Shaping a Nanobody Against an L7Ae Family Protein

How does a binder cover an oily patch that is ringed with polar and charged side chains? That was the problem posed by this largely helical site on an L7Ae/L30e/S12e/Gadd45 family protein from Bacillota, where phenylalanine, leucine and methionine lay among lysines, threonines and glutamines. All the structures and binding outcomes here were computed, and none came from an assay.

The target had this sequence: MPTSMQTLLGFAKKAGKLAAGESAVEAMLKRGIVNLVILAEDLPEKRKSYWLRRCDHLNVDSLTLGTKDELGRALGLSPRSILAVTDTQMAQAIKLKGKQIT

The starting nanobody had this one: QVQLVESGGGLVQAGGSLRLSCAASGYTSSIFMYGWFRQAPGKEREGVAAMDLELGILLYADSVKGRFTISRDKGKNTVYLQMDSLKPEDTATYYCAAALDGRGYSPFDHWGQGTQVTVSS

In silico complex, binder last:
Amino acid sequence: MPTSMQTLLGFAKKAGKLAAGESAVEAMLKRGIVNLVILAEDLPEKRKSYWLRRCDHLNVDSLTLGTKDELGRALGLSPRSILAVTDTQMAQAIKLKGKQIT
Amino acid sequence: QVQLVESGGGLVQAGGSLRLSCAASGYTSSIFMYGWFRQAPGKEREGVAAMDLELGILLYADSVKGRFTISRDKGKNTVYLQMDSLKPEDTATYYCAAALDGRGYSPFDHWGQGTQVTVSS
């Protein structure tokens, strides 16, 4: 994961625009305030499919980015399998940087 | 290395304005993001505003949207935080930070000393 992506994720967390973990993400999806869901690359396919279907039903964008360890480290946390971004501009910035990773 | 020096803090009444400055010196061409953070006593440091130089976009915390504006004078290597419609809850030490292409997982690796902003009712 590039340093510029790590920095952006870290800022989003520090600005109160990023939640981490399945319980937090589910709660925010129910509130309808999520602009982007981020899934770890090493999430089991069954769990990844569950979240992809959930996001699709709610019309919420999703992407796969980094391992659980990389996502946790970017946020100063233990490993995290799923993140939710609750700001439109930050979600768009993350998506743009993610395309550059391929 | 990069050095950051904040200035412009002070005491102001609610509804007032302040403009913070962050002068950057050293190897500033490597900076890809500037950030303003704040920390009140007994609270965690929080992100306030950021300028992503790679994408050319500005980012704000919800608590300051529409009141605060981050800007940059490229010729002076200075980043500003214009703070309007100030509230007592904006009282904090404000820090300027910069991110360079580092080898760690730290979001921002260069920090100023901080400048105090106090908003009285």
């Amino acid at each position: 994961m590039p340093t510029s992506m790590q920095t952006l994720l870290g800022f989003a967390k520090k600005a109160g625009k990023l939640a981490a973990g399945e319980s937090a993400v589910e709660a925010m999806l129910k509130r309808g305030i999520v602009n982007l869901v981020i899934l770890a690359e090493d999430l089991p396919e069954k769990r990844k499919s569950y979240w992809l279907r959930r996001c699709d039903h709610l019309n919420v964008d999703s992407l796969t980015l980094g391992t659980k360890d990389e996502l946790g480290r970017a946020l100063g946390l233990s490993p995290r399998s799923i993140l939710a971004v609750t700001d439109t501009q930050m979600a768009q910035a993350i998506k743009l940087k993610g395309k550059q990773i391929t | 290395q990069v050095q950051l020096v904040e200035s412009g803090g002070g005491l102001v009444q609610a509804g007032g304005s302040l403009r913070l400055s962050c002068a950057a010196s050293g190897y500033t061409s490597s900076i890809f993001m500037y950030g303003w953070f704040r920390q009140a006593p007994g609270k965690e440091r929080e992100g306030v505003a950021a300028m992503d130089l790679e994408l050319g976009i500005l980012l704000y915390a919800d608590s300051v949207k529409g009141r605060f504006t981050i800007s940059r004078d490229k010729g002076k290597n200075t980043v500003y935080l214009q703070m309007d419609s100030l509230k007592p809850e904006d009282t904090a030490t404000y820090y300027c930070a910069a991110a360079l292409d580092g080898r760690g997982y730290s979001p921002f690796d260069h920090w100023g000393q901080g400048t105090q902003v106090t908003v009285s009712s």

We number each chain sequentially, without an antibody scheme. In the starting model, the binder's F37, A50, L59 and F108 surrounded the target's F11, while its D52 and E54 formed salt bridges with the target's K97. Each variant was made from the running best and compared with it.

The first variant combined F32V in CDR1, L59T in CDR2 and G102L in CDR3, and was predicted to bind far more weakly. F32 had covered the target's T3, S4 and T7, and L59 its F11, Q89 and M90, while G102 only grazed its T3. Shrinking two packing residues may have been costly, but no reliable pose emerged to show it.

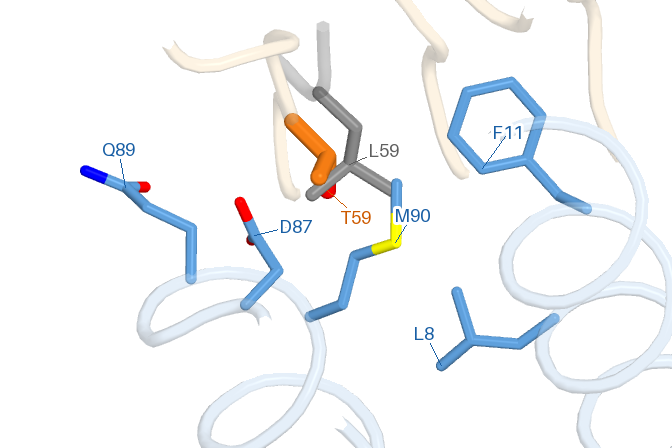
L59T near the target's F11, Q89 and M90, with the old side chain gray, the new one orange and target residues blue. Only one of the repeated predictions is pictured each time, with dashes for its possible hydrogen bonds; the text follows the consensus of the predictions, so the two can differ.

The single replacement L59H was predicted to be helpful, and became the running best. Histidine kept leucine's contacts with the target's Q89 and M90 and exchanged its F11 for its L8. The binder's Y60 also gained a backbone hydrogen bond to the target's K17, though P107 lost one to the target's T7. A flat, partly polar ring may suit this boundary between oily side chains and a glutamine.

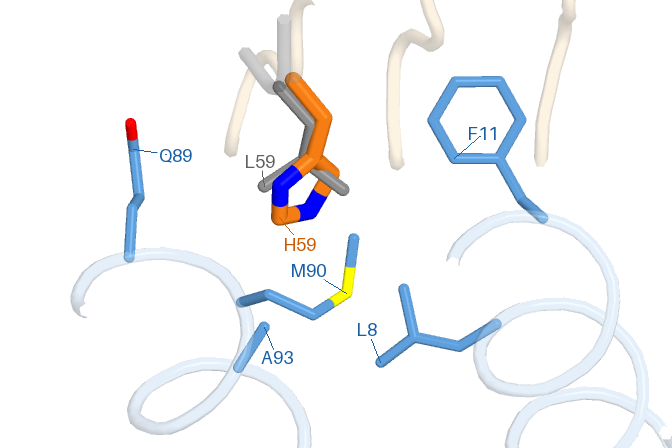
L59H among the target's L8, F11, Q89 and M90.

In CDR3, L100V, G104L and P107G together were predicted to tighten binding, and all were carried forward. Positions 100 and 104 gave up a light touch and a backbone hydrogen bond, respectively, to the target's T3. G107 made a backbone hydrogen bond to the target's T7, which proline had only brushed, and the binder's S106 bonded to the target's Q6. Glycine may have let the loop settle differently, but its share was never isolated.

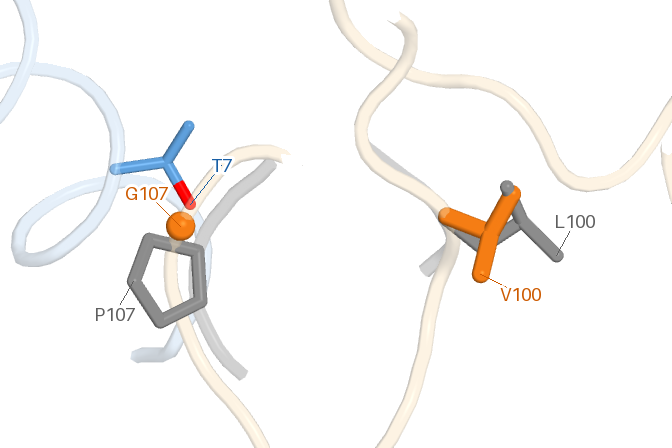
P107G and L100V, with the target's T7.

Next came A50V, D52S and L55A in CDR2, a set predicted to be very harmful. Valine still met the target's F11, but serine lost the salt bridge to its K97, and alanine reached only its A93, where leucine had also covered L96 and K97. The pose shifted, and the binder's F37 left the target's F11 and K14. Losing charge pairing and nonpolar cover together probably loosened this edge.

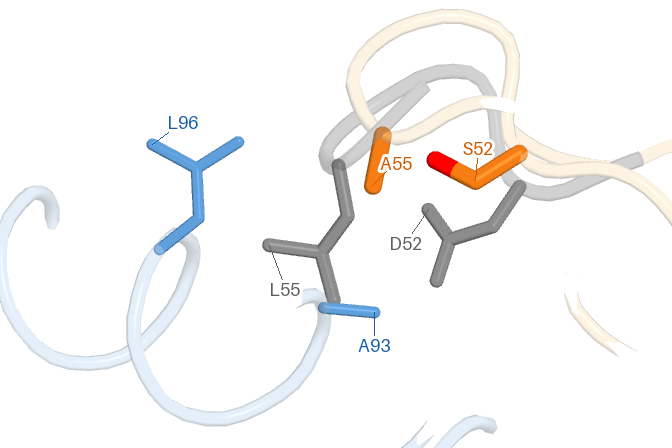
L55A and D52S near the target's A93 and L96, with the old binder laid onto the new pose.

The F32S variant was predicted to bind more weakly. Phenylalanine had lain across the target's T3, S4 and T7, whereas serine held no lasting contact, and the binder's G107 lost its hydrogen bond. Serine was presumably too short to reach these polar residues.

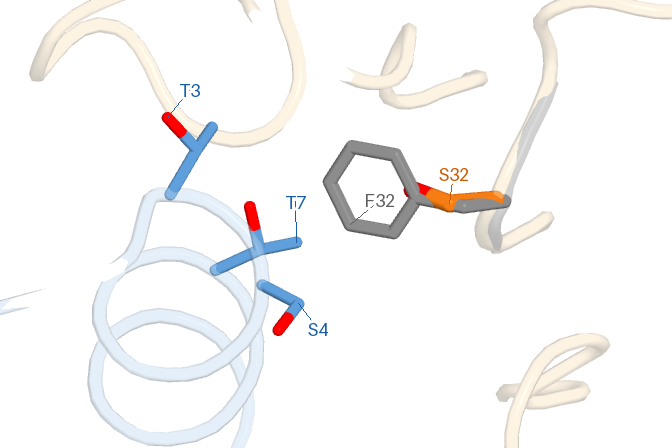
F32S beside the target's T3, S4 and T7.

Combining D52T and L55Q in CDR2 with G102T in CDR3 was predicted to be strongly harmful. The complex could not be modelled with confidence, so the new contacts were unknown. G102 had had no stable partner, so suspicion fell again on losing the acid and the leucine that met the target's K97.

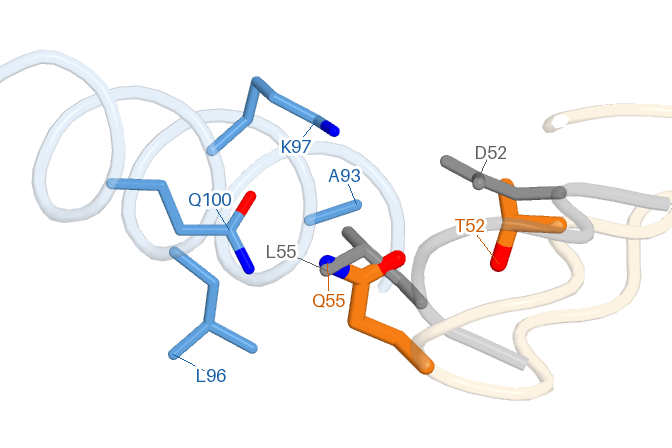
L55Q and D52T near the target's A93, L96, K97 and Q100.

Back in CDR1, F32H was predicted to be harmless, with binding about unchanged, and the running best kept phenylalanine. Histidine preserved the packing on the target's T3, S4 and T7 and added a hydrogen bond to that threonine. Set beside serine, this suggested that ring coverage mattered most. A new hydrogen bond can merely repay the cost of taking polar groups out of water.

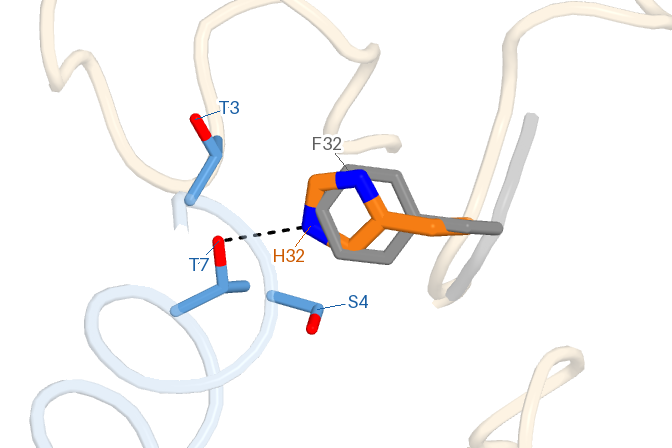
F32H beside the target's T3, S4 and T7.

With H59I in CDR2, the nanobody was predicted to bind much more weakly. Histidine had touched the target's L8, Q89 and M90, while isoleucine touched its F11 and M90, and the binder's I57 lost contact with the target's Q89 too. Since leucine had also fared worse than histidine, shape and some polarity seemed to count for more here than greasiness.

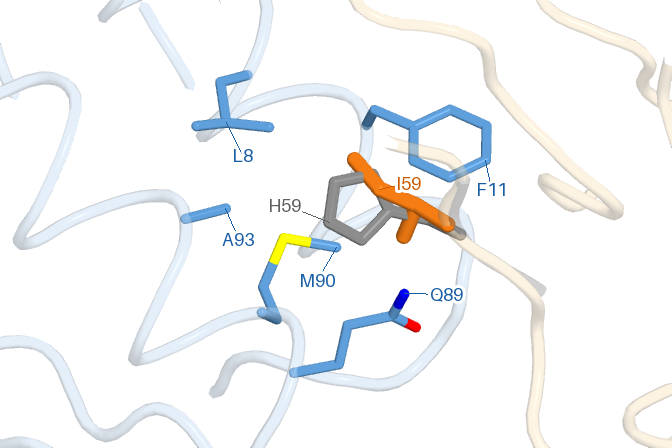
H59I among the target's L8, F11, Q89 and M90.

A variant carrying I57N and H59S in CDR2 and F108I in CDR3 was predicted to bind far more weakly. I57 had rested on the target's Q89 and A93, H59 on its L8, Q89 and M90, and F108 on its T7 and F11. No trustworthy pose remained. Central packing was probably stripped away, though the blame could not be divided.

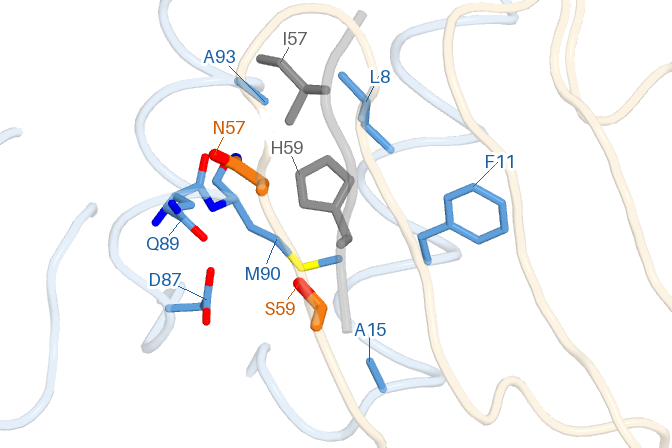
H59S and I57N near the target's L8, F11, Q89, M90 and A93.

Then F32H was joined by L104G and S106P in CDR3, a combination predicted to be helpful, which became the running best. H32 again bonded to the target's T7, and position 104 had no stable contact before or after. Where serine had engaged the target's Q6, P106 lay against its G10 and K14. The binder's Y105 gained packing on the target's G10, and framework R45 a backbone hydrogen bond to the target's K14. Because F32H alone had been neutral, the loop replacements probably contributed, perhaps through proline's stiffness and glycine's freedom to turn.

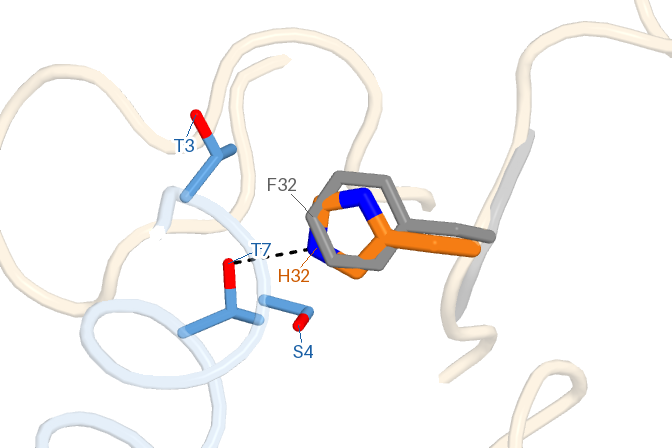
F32H, with the target's T3, S4 and T7.

The CDR3 replacement Y105G was predicted to be harmful. Tyrosine had spread over the target's G10, K13, K14, L75 and G76, with a hydrogen bond to its K13, and glycine kept none of this. The binder's P106 moved to the target's R73 and A74, and R45 in the framework lost its bond, suggesting that the ring also held the loop in place.

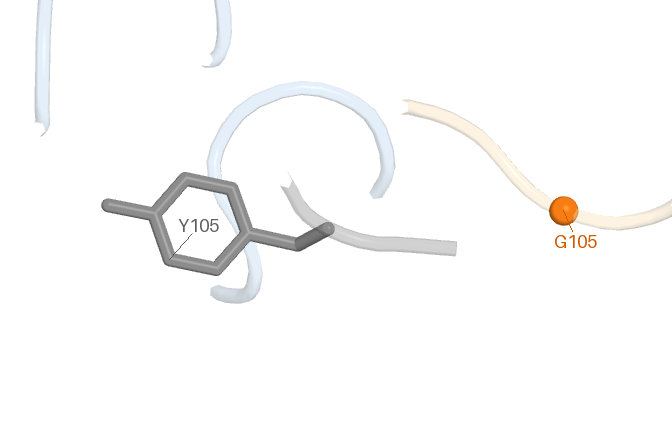
Y105G, with the old binder laid onto the new pose and no target residue close enough to draw.

Further along that loop, F108P was predicted to weaken binding greatly. Phenylalanine had bridged the target's T7 and F11, and with proline the binder could not be placed reliably. Proline removes the aromatic surface and constrains the backbone, and either effect could have been responsible.

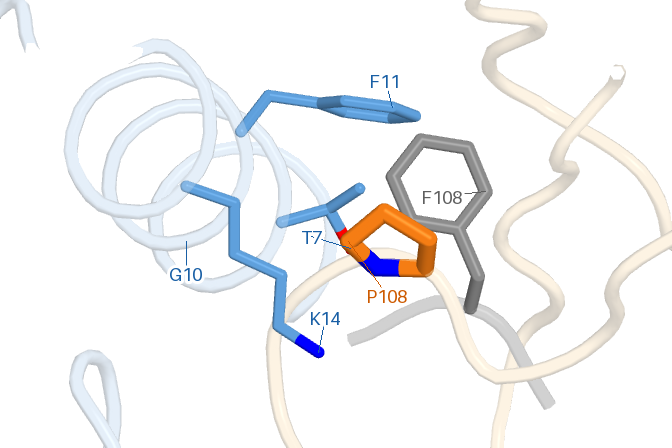
F108P near the target's T7, G10, F11 and K14.

The Y105R variant was predicted to bind more weakly. Arginine left tyrosine's patch and only skimmed the target's T3, while the binder's H32 and M33 each lost some packing. A positive charge might have been unwelcome beside the target's K13 and K14, but glycine had suggested that losing the ring was enough.

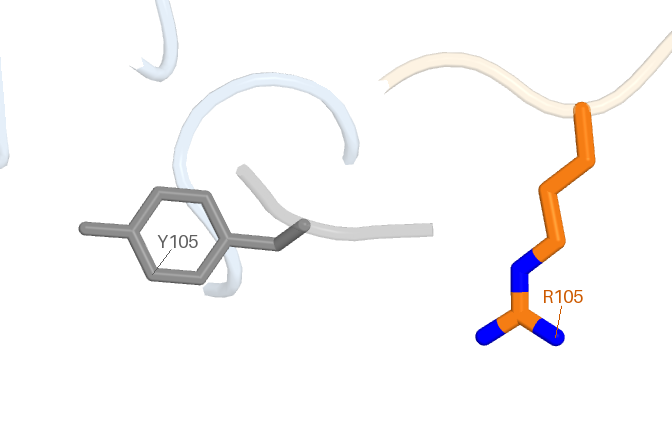
Y105R, with the old binder laid onto the new pose and no target residue near enough to show.

The opposite charge, Y105E, was also predicted to be harmful. Glutamate paired with neither of the lysines that tyrosine had covered and merely grazed the target's R73, with the same losses in CDR1. Since both charges fared poorly, the missing ring was the simpler explanation.

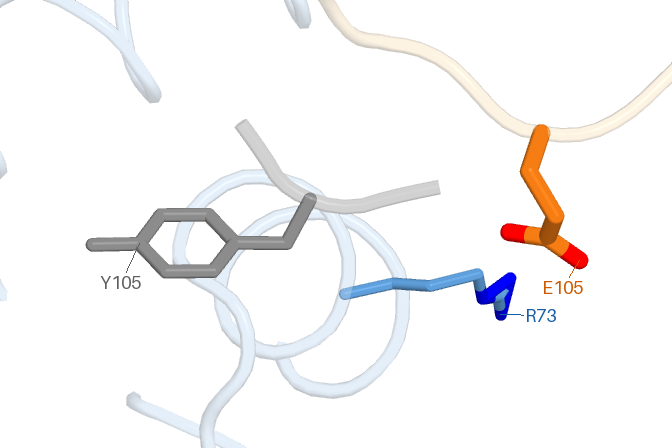
Y105E near the target's R73, with the old binder laid onto the new pose.

Together, E54Q in CDR2 and A99L and G107Y in CDR3 were predicted to be very harmful. Glutamine reduced the salt bridge with the target's K97 to a hydrogen bond and lost the bond to its S4. L99 extended from the target's T7 onto its T3 and S4, and Y107 kept the backbone bond while adding the target's Q6, R73 and A74. But the binder's H32 lost its packing on the target's T3, S4 and T7. The added bulk may simply have displaced a useful contact.

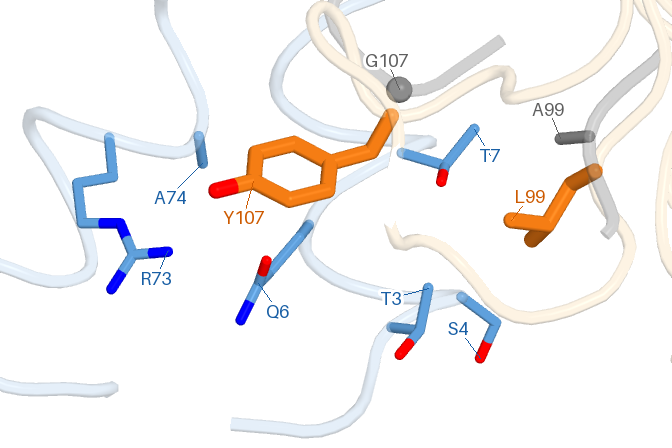
G107Y and A99L among the target's T3, S4, Q6, T7, R73 and A74.

The replacement Y105F was predicted to be harmless, leaving binding about the same, and tyrosine stayed in the running best. Phenylalanine covered the same target residues without the hydrogen bond to the target's K13. The hydroxyl therefore looked dispensable, with the ring probably doing the work against glycines, a leucine and the hydrocarbon stems of lysines.

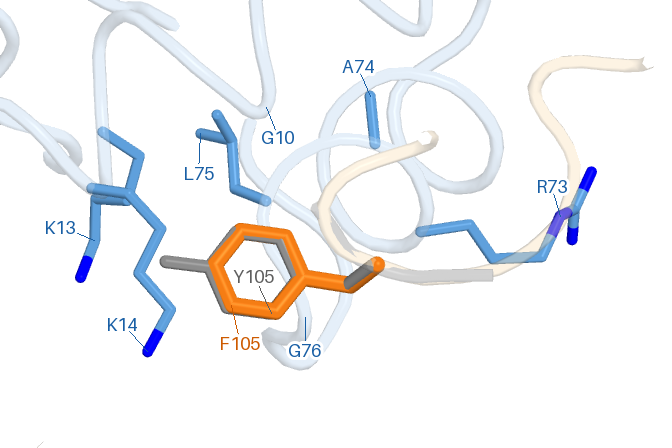
Y105F among the target's G10, K13, K14, L75 and G76.

With A50Y and L58M in CDR2 and G107D in CDR3, binding was predicted to be far weaker. A50 had sat against the target's F11, L58 had scarcely reached its Q89, and G107 had bonded to its T7. Crowding where small residues had fitted was plausible, but there was no dependable pose to confirm it.

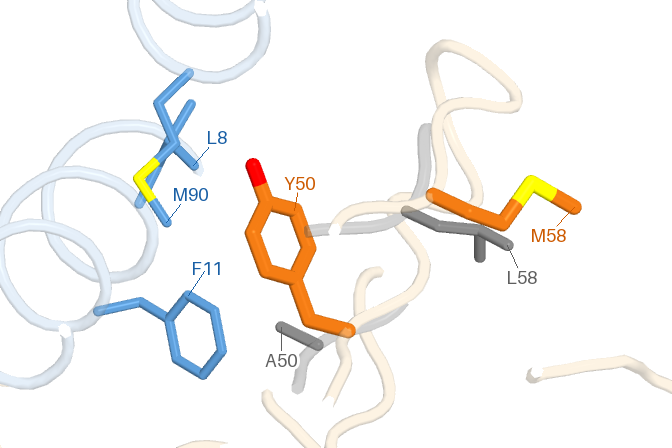
A50Y and L58M near the target's L8, F11 and M90.

The CDR2 set L55Y, L58K and H59K was predicted to be severely harmful. L55 had covered the target's A93, L96 and K97, and H59 by now its L8, F11, Q89 and M90, while L58 was peripheral. The modelled placement was too uncertain to read, although added lysines might suit a partly oily, lysine-rich surface poorly.

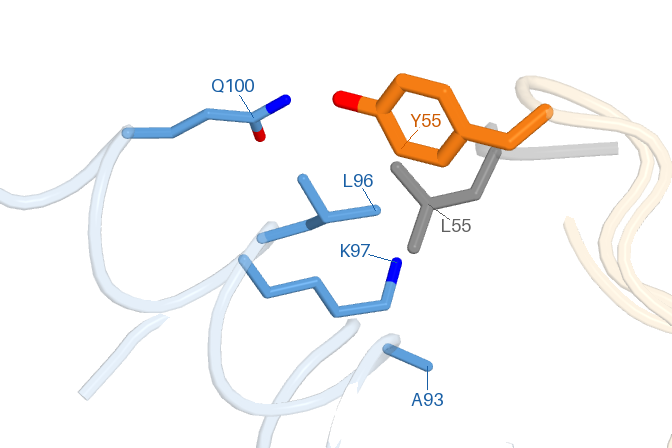
L55Y near the target's A93, L96, K97 and Q100, with the variant laid onto the earlier design's pose.

The best design overall was thus the one completed by F32H, L104G and S106P. It differed from the start by F32H, L59H, L100V, S106P and P107G, position 104 having returned to glycine. It was predicted to bind far more tightly than the starting nanobody, with a confidently modelled interface.

Its sequence was: QVQLVESGGGLVQAGGSLRLSCAASGYTSSIHMYGWFRQAPGKEREGVAAMDLELGILHYADSVKGRFTISRDKGKNTVYLQMDSLKPEDTATYYCAAAVDGRGYPGFDHWGQGTQVTVSS

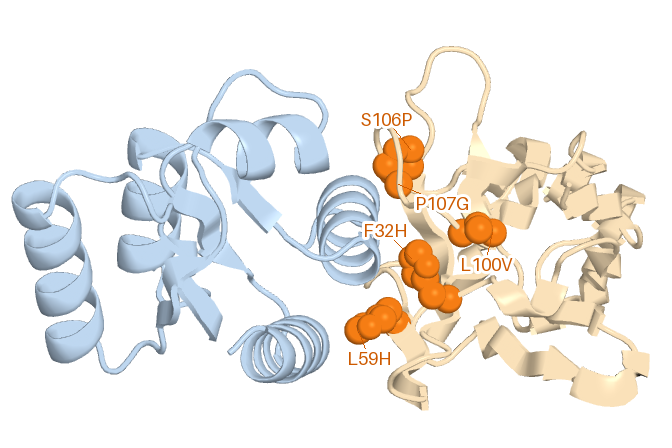
The whole final complex, with the target pale blue, the binder pale orange and side chains that differ from the start as orange spheres.

So what did this target want from a binder? The predictions favored rings at four binder positions: histidine at 59 against the target's L8, Q89 and M90, phenylalanine at 108 over its T7 and F11, histidine or phenylalanine at 32 along its T3, S4 and T7, and tyrosine or phenylalanine at 105 beside its K13 and K14. With less certainty, because the replacements came in groups, they favored the binder's P106 and G107, small residues at 50 and 99, and acids at 52 and 54 with leucine at 55 around the target's K97. They argued against trading those rings for small, aliphatic or charged side chains, and against adding bulk where small residues already fitted.